Stepwise redesign of a three-helix minibinder against an integrase-like protein from Sphingobacteriaceae

Target, an integrase-like protein from Sphingobacteriaceae (possibly one domain of it): MRTNINLLFYLKKRSTYKNGPVAIYLRFTVDGQRAEASTGKTCDPSRWNTQADRAIGTKEDARTLNSYLDTLQAKAQEIHRWMTANDEMVTAESLKNRFIYW
Starting binder, 76 residues: MTLEEIAEEVGREAVSRGLELMEQLRFAKERFRERMEELRRSGEAEGVTREDENELFFTFVINALVSADLEEKARQ

Predicted starting complex, target first:
């Protein structure tokens, strides 16, 4: 059993939101600390299942988006396992930064 | 080409080269840096903050990794 992380996809509405697709963000939570980054994808709030943190429906557009999110989640967990195997400290920020490490 | 399209090609190229996950990350990072340098030279990156660039980079890397996963599955 590795250090537990939580990954959550959510729609980040701006205070100026009126209608239309909203950016999907990935939130990394480790030991109560949070970090987040844009997934580069959007979804209309009426087509989003917050409880499942995925798009609603089985049509091609929902399946494609959900497959993208599934892959992103799997890759993030793989990076977490790599960091653990290499004795790197895992925090929400360090996990996020491993994707954007310069 | 858009950053998304370039990232997708990077993912397919990474698979063609037989790169593992952390190598794929490094490859994508290098290609993003190259593209950003091109955009800076052409003036197309004016006004891009460091925070903006980090978000673009995160999205680019993720798109590349997803593309690599799809390419690996297509080759099986």
């Amino acid at each position: 059993m590795r250090t537990n992380i939580n990954l959550l996809f959510y729609l980040k509405k701006r205070s100026t939101y009126k209608n239309g697709p909203v950016a999907i963000y990935l939130r990394f939570t480790v030991d109560g600390q949070r970090a987040e980054a844009s997934t580069g994808k959007t979804c209309d709030p009426s087509r989003w299942n917050t409880q499942a943190d995925r798009a609603i429906g089985t049509k091609e557009d929902a399946r494609t988006l959900n497959s993208y999110l599934d892959t992103l989640q799997a890759k993030a967990q793989e990076i977490h396992r790599w960091m653990t195997a290499n004795d790197e400290m895992v925090t929400a920020e360090s996990l996020k930064n491993r994707f954007i490490y310069w | 080409m858009t950053l998304e399209e370039i990232a997708e090609e990077v993912g397919r190229e990474a698979v063609s080269r037989g790169l593992e996950l952390m190598e794929q990350l490094r490859f994508a990072k290098e290609r993003f840096r190259e593209r950003m340098e091109e955009l800076r030279r052409s003036g197309e990156a004016e006004g891009v903050t460091r925070e903006d660039e980090n978000e673009l980079f995160f999205t680019f890397v993720i798109n590349a990794l997803v593309s690599a996963d799809l390419e690996e599955k297509a080759r099986q």

The site on the target combines a greasy patch with a positively charged rim. Target helices supply Y68, T71, L72, K75, E78, I79, W82, K96, R98 and F99; strands supply Y25, L26, F28, A37, S38 and K41; and loops supply T39, G40, I100, Y101 and W102. The starting binder met this surface with its second and third helices. From helix 2, L21 and L25 lay against the target's I79, M22 against W82 and R98, and K29 hydrogen-bonded to the backbone of R98 and Y101. From helix 3, F57 and F58 covered F99 and I100, I62 and V66 sat by Y68, and D69 formed a salt bridge with K75.

Structures and shifts in affinity alike came out of computation, and none was checked at the bench. Each step below was made on the parent, meaning the best design up to that point.

The first step paired E4V with F57M. The binder's E4, in helix 1, had no lasting contact with the target, while F57, in helix 3, packed against the target's F99, I100 and W102. The pair is expected to reduce affinity greatly, and the parent stayed. The model could not place the variant reliably, so no new contacts can be read. One plausible factor is that methionine gave up an aromatic ring in a pocket lined by aromatic residues, though E4V changed at the same time.

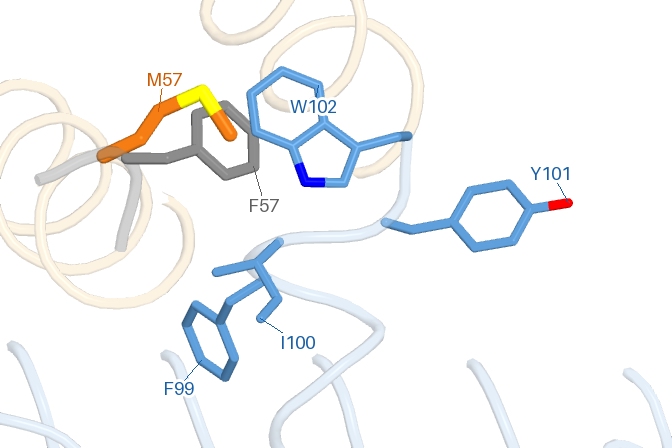
F57M in close-up, laid onto the parent's pose, with the old side chain in gray, the new one in orange and the target's F99, I100, Y101 and W102 in blue. Throughout, dashed lines are the polar contacts of just the one model drawn; the text goes by what most predictions agree on, which may be fewer bonds.

The next step joined I62V to D69P, both in helix 3. The binder's I62 packed on the target's Y68, L72 and F99; D69 touched T71 and K75 and held a salt bridge with K75. Together the swaps are predicted to impair binding severely, and the parent was kept. Again the binder had no dependable placement. Proline cannot form that salt bridge and tends to disrupt helices, which makes it a likely contributor, but the pair was not separated.

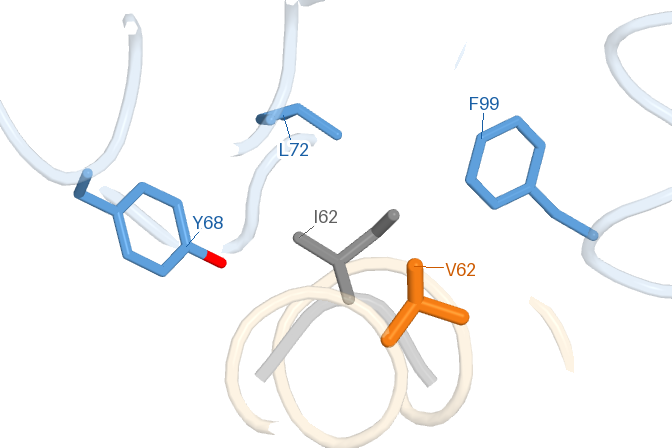
I62V in close-up, laid onto the parent's pose, with the target's Y68, L72 and F99.

Step three combined E20S with K29Q. E20 sat in a loop of the binder, away from the target. K29, in helix 2, hydrogen-bonded to the backbone of the target's R98 and Y101 and packed on Y101. This pair is expected to reduce affinity by a wide margin, so the parent remained. The docked position was too uncertain to yield contacts. Glutamine can still hydrogen-bond and E20 was not at the interface, so the cause stays open.

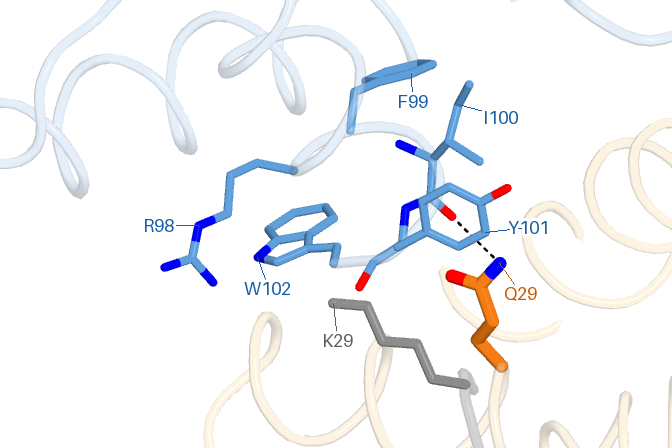
K29Q in close-up, with the target's R98, F99, I100, Y101 and W102.

L25I and N63D came next. In helix 2 the binder's L25 packed on the target's I79; in helix 3 N63 hydrogen-bonded to Y68. Binding is predicted to be much impaired by the pair, and the parent held its place. No trustworthy pose emerged. Isoleucine is as greasy as leucine but differently shaped, while aspartate brings a negative charge to a spot that had been neutral; the charge may be the costlier change, though this step cannot show it.

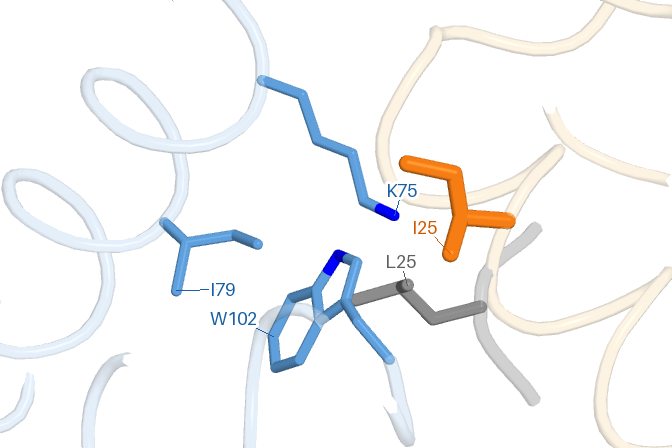
L25I in close-up, with the target's K75, I79 and W102.

The fifth step made R35V and T59A. The binder's R35, in helix 2, had no stable contact with the target, and T59, in helix 3, only grazed T39 and G40. The pair is predicted to improve binding, and it became the new parent. V35 still made no lasting contact and A59 just brushed G40. Nearby, I62 picked up the target's T39 and let go of F99. These small shifts do not account for the gain, and neither swap can be given the credit.

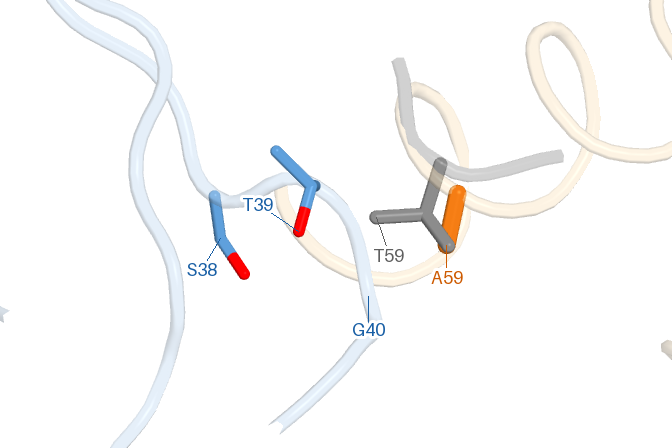
T59A in close-up, with the target's S38, T39 and G40.

L65W was then tried alone. The binder's L65, in helix 3, made only light contact with the target's K75. The swap is expected to reduce affinity, and the parent stood. Tryptophan did gain contacts, packing on K75, I79 and F99, but L25 lost its packing on I79 and K29 lost its hydrogen bond to the backbone of R98. The large ring probably gained its own contacts at its neighbors' expense.

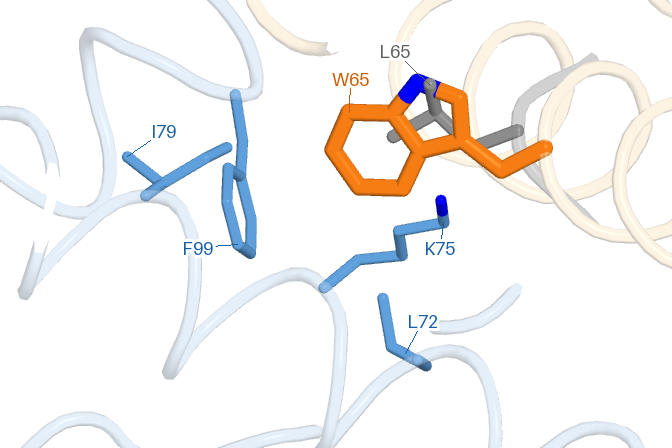
L65W in close-up, with the target's L72, K75, I79 and F99.

Step seven put F58Y together with L65V. F58, in helix 3 of the binder, packed on the target's A37, S38, F99 and I100, and L65 still lay lightly by K75. The two swaps are predicted to impair binding, so the parent was retained. Y58 kept A37, F99 and I100 but lost S38; V65 packed on K75, and L21 gained K75 as well. Tyrosine's added hydroxyl may sit poorly in a mostly greasy pocket, though L65V could share the blame.

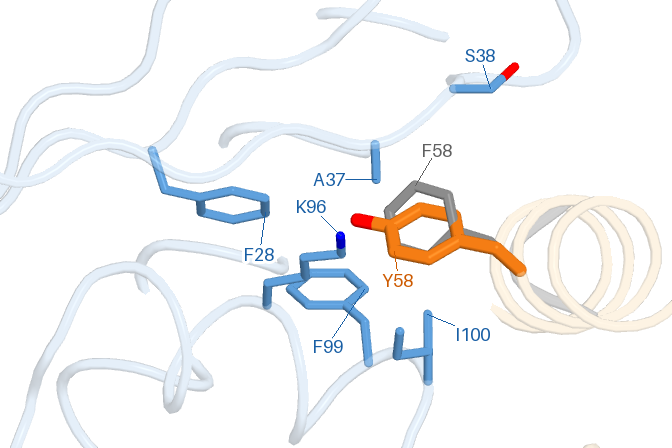
F58Y in close-up, with the target's F28, A37, S38, K96, F99 and I100.

E55Y and F58V followed, both in helix 3. The binder's E55 lightly touched the target's Y25 and S38, while F58 packed on A37, S38, F99 and I100 as before. The combination is expected to reduce affinity drastically, and the parent carried on. The variant could not be positioned with any certainty. Valine is much smaller than phenylalanine and has no ring, so it probably filled the pocket less well, but E55Y may also have done harm.

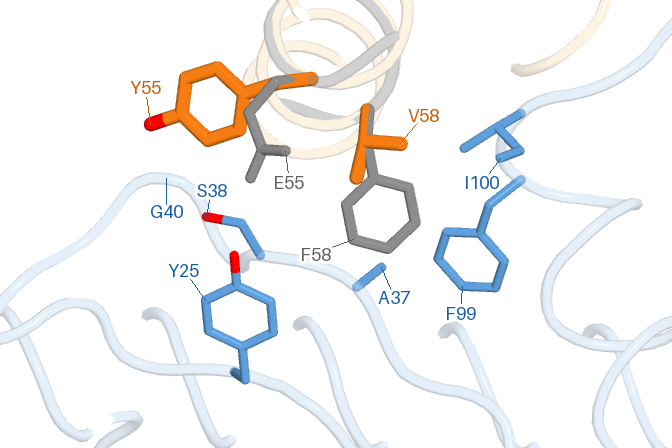
F58V and E55Y in close-up, laid onto the parent's pose, with the target's Y25, A37, S38, G40, F99 and I100.

The ninth step was I62A by itself. In the parent, the binder's I62 packed on the target's T39, Y68 and L72. The swap is predicted to improve binding greatly, and it was carried forward. A62 touched only L72, yet its surroundings gained: F58 reached F28, V61 packed on F99, and the backbone of N63 hydrogen-bonded to Y68. The smaller side chain probably let nearby residues settle closer to the target, repaying the contacts it gave up.

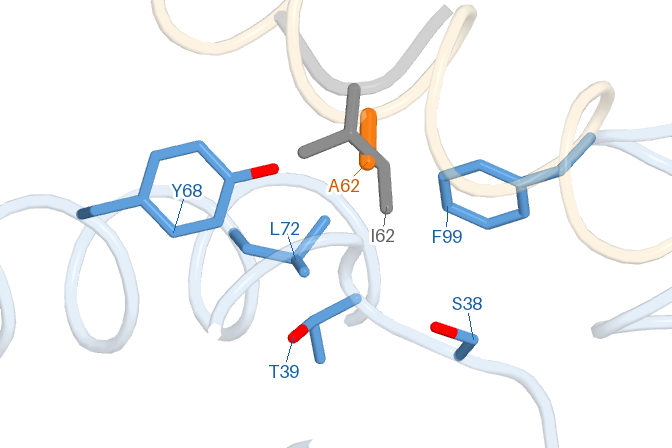
I62A in close-up, with the target's S38, T39, Y68, L72 and F99.

Step ten joined M22V with E55F. The binder's M22, in helix 2, packed on the target's W82 and R98; E55, in helix 3, now hydrogen-bonded to Y25. Affinity is expected to be sharply reduced by this pair, and the parent was unchanged. The model gave no reliable arrangement to inspect. Phenylalanine's side chain cannot make the hydrogen bond that E55 had made, and valine reaches less far than methionine, so either swap could have contributed.

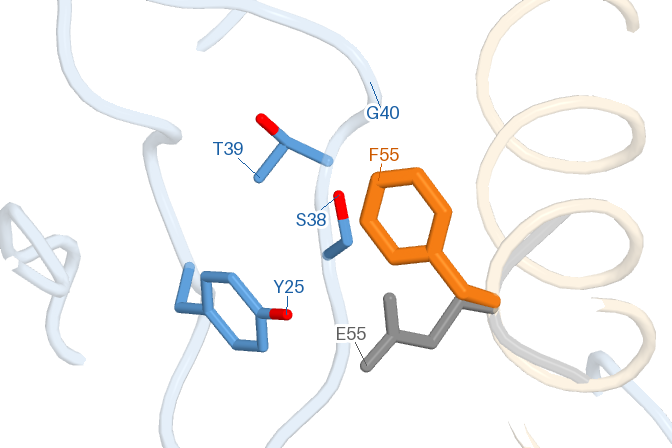
E55F in close-up, laid onto the parent's pose, with the target's Y25, S38, T39 and G40.

K29N and N63A were made together next. The binder's K29 hydrogen-bonded to the backbone of the target's R98 and Y101 and packed on F99 and Y101. N63 packed on Y68 and hydrogen-bonded to it through its own backbone. The pair is predicted to improve binding, and it became the parent. N29 hydrogen-bonded to the backbone of F99 and Y101 and packed on I100 and Y101, while A63 kept its backbone bond to Y68. L25 gained F99, and R50 and E53 gained W102, though F58 lost I100. Alanine probably cost little at 63 because the bond there never needed the side chain.

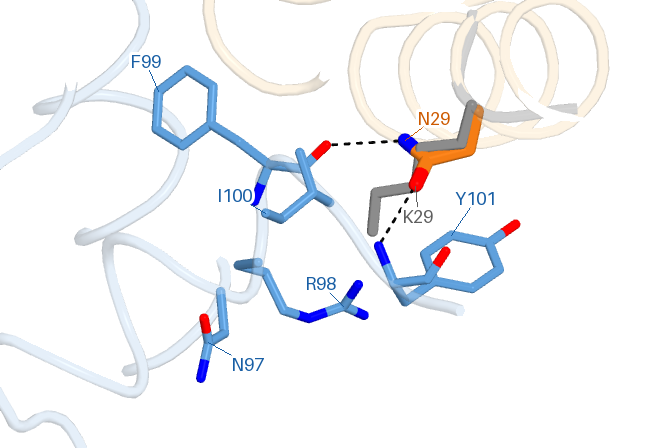
K29N in close-up, with the target's N97, R98, F99, I100 and Y101.

In step twelve, E4K met E53K. The binder's E4 by now formed a salt bridge with the target's K41, and E53, in helix 3, packed on W102. Together they are expected to reduce affinity severely, and the parent was kept. K4 lay close to K41, and K53 lost touch with the target. N29 dropped both its backbone hydrogen bonds and L25 lost F99; new contacts from L25 to W102, N54 to Y101 and F58 to I100 did not make up for this. Replacing an attraction between opposite charges with a repulsion at K41 is a likely part of the cost.

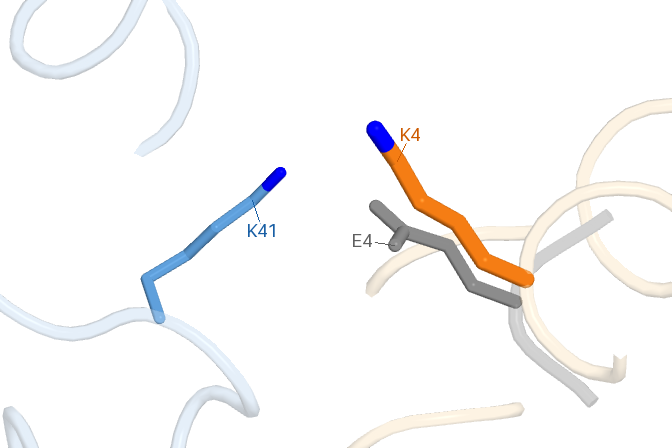
E4K in close-up, with the target's K41.

E53I and E55T came as the next pair, both in helix 3. The binder's E53 packed on the target's W102, and E55 hydrogen-bonded to Y25 and packed on S38. Binding is predicted to be heavily impaired, so the parent survived. The resulting placement was too unsure to interpret. Threonine is shorter than glutamate and may not reach Y25, but the share owed to E53I is unknown.

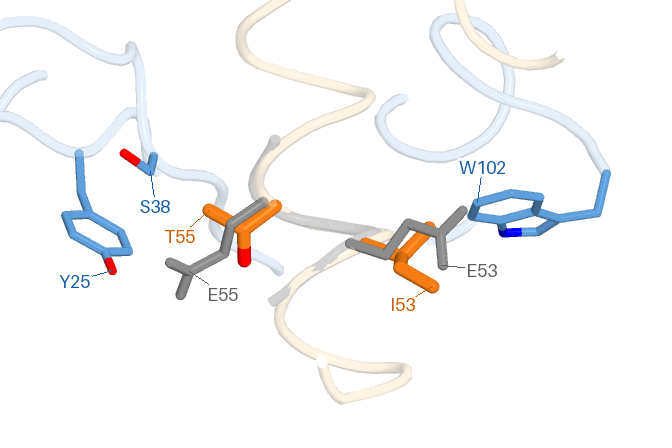
E55T and E53I in close-up, laid onto the parent's pose, with the target's Y25, S38 and W102.

Step fourteen changed two residues of helix 2, R26Y and N29W. The binder's R26 barely met the target's Y101, whereas N29 hydrogen-bonded to the backbone of F99 and Y101 and packed on I100 and Y101. The pair is expected to reduce affinity very strongly, and the parent stayed in place. No confident model of the complex resulted. Tryptophan is far bulkier than asparagine and may not fit where N29 had, though R26Y was not tested apart from it.

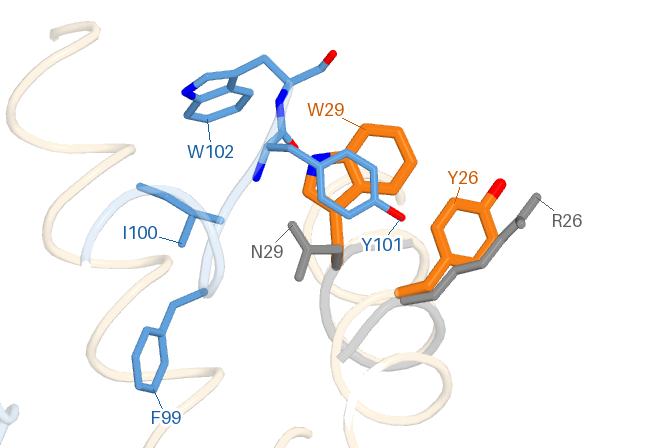
N29W and R26Y in close-up, laid onto the parent's pose, with the target's F99, I100, Y101 and W102.

A59E and E72D were the following swaps in helix 3. The binder's A59 skimmed the target's S38, T39, G40 and Y68, and E72 skimmed K75. Predicted binding came out essentially level with the parent, which was not replaced. E59 gained a hydrogen bond to S38 and packed on S38 and G40, but D72, one carbon shorter, no longer held on to K75. The gain and the loss may roughly cancel.

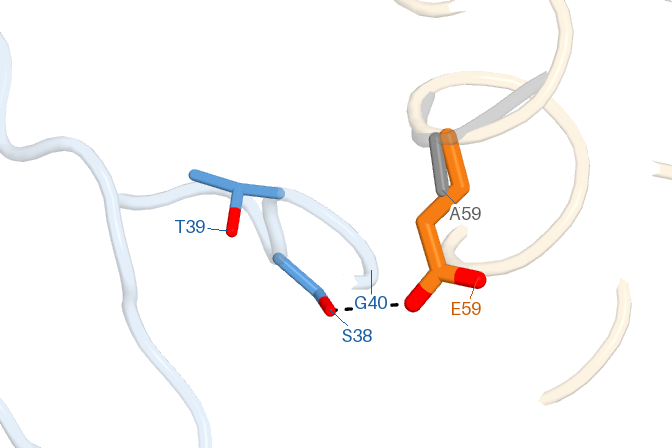
A59E in close-up, with the target's S38, T39 and G40.

The last step was V61Y alone. The binder's V61, in helix 3, packed on the target's F99. The swap is predicted to impair binding badly, and the parent remained. Y61 packed on F99 and I100 and hydrogen-bonded to the backbone of I100; M22 and L25 also gained W102, and F58 gained S38. Against that, N29 lost its hydrogen bonds to the backbone of F99 and Y101 and its packing on Y101. The larger side chain probably pushed helix 2's contacts out of place.

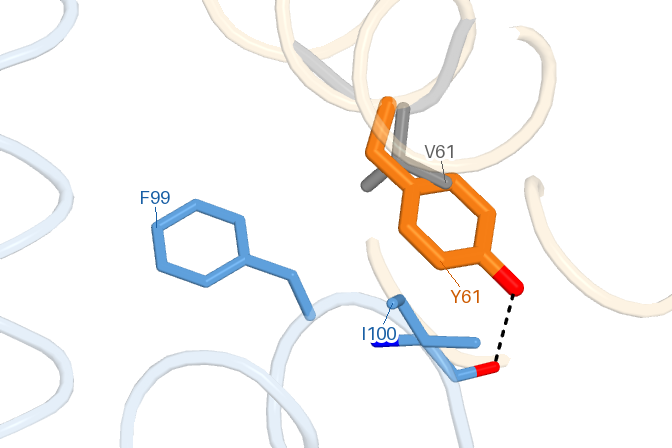
V61Y in close-up, with the target's F99 and I100.

The best design was therefore the parent set at step eleven, which carries K29N, R35V, T59A, I62A and N63A and is predicted to bind far more strongly than the start.

Final binder: MTLEEIAEEVGREAVSRGLELMEQLRFANERFREVMEELRRSGEAEGVTREDENELFFAFVAAALVSADLEEKARQ

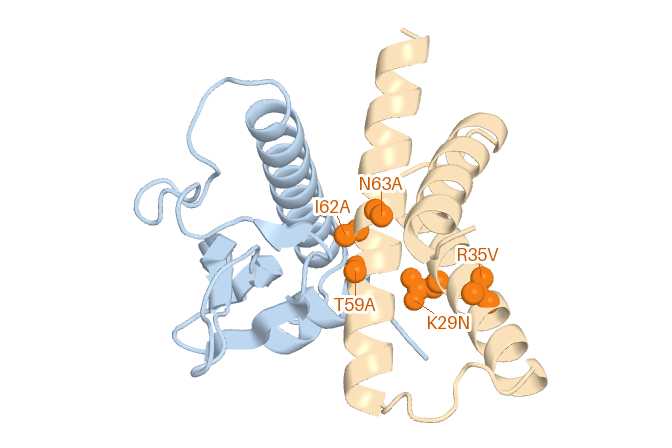
The whole final complex, with the target in pale blue, the binder in pale orange and the side chains that differ from the start as orange spheres.

What this target wants, as far as the predictions go, is a greasy and partly aromatic face on helix 3, with small residues where the helices come close. The binder's F57 and F58 cover the target's F28, A37, F99, I100, Y101 and W102, and the predictions favor keeping phenylalanine at both, since every replacement tried did worse, though always beside a second swap. At 62 they clearly favor alanine over isoleucine, and at 61 valine over tyrosine; both were tested alone. At 65, leucine did better than tryptophan alone, and better than valine in a pair. Alanine looks well tolerated at 63, where the backbone makes the bond to Y68.

On helix 2, the predictions favor greasy L21, M22 and L25 against the target's I79, W82 and F99, and a compact polar residue at 29 that can hydrogen-bond to the backbone of F99 and Y101. Asparagine was in the improved pair, while glutamine and tryptophan were in failed ones. Acidic residues suit the positively charged rim: E4 faces K41 and D69 faces K75. E55 pairs with Y25, and E53 rests on W102. Swaps at these four positions all went badly, but always in pairs, so the weight of each is uncertain.

What to avoid follows from this: lysine near K41, proline at 69, and large side chains at 61 or 65. The clearest lesson is that a swap can add contacts of its own and still be predicted to weaken binding, as L65W and V61Y did, when its neighbors lose theirs.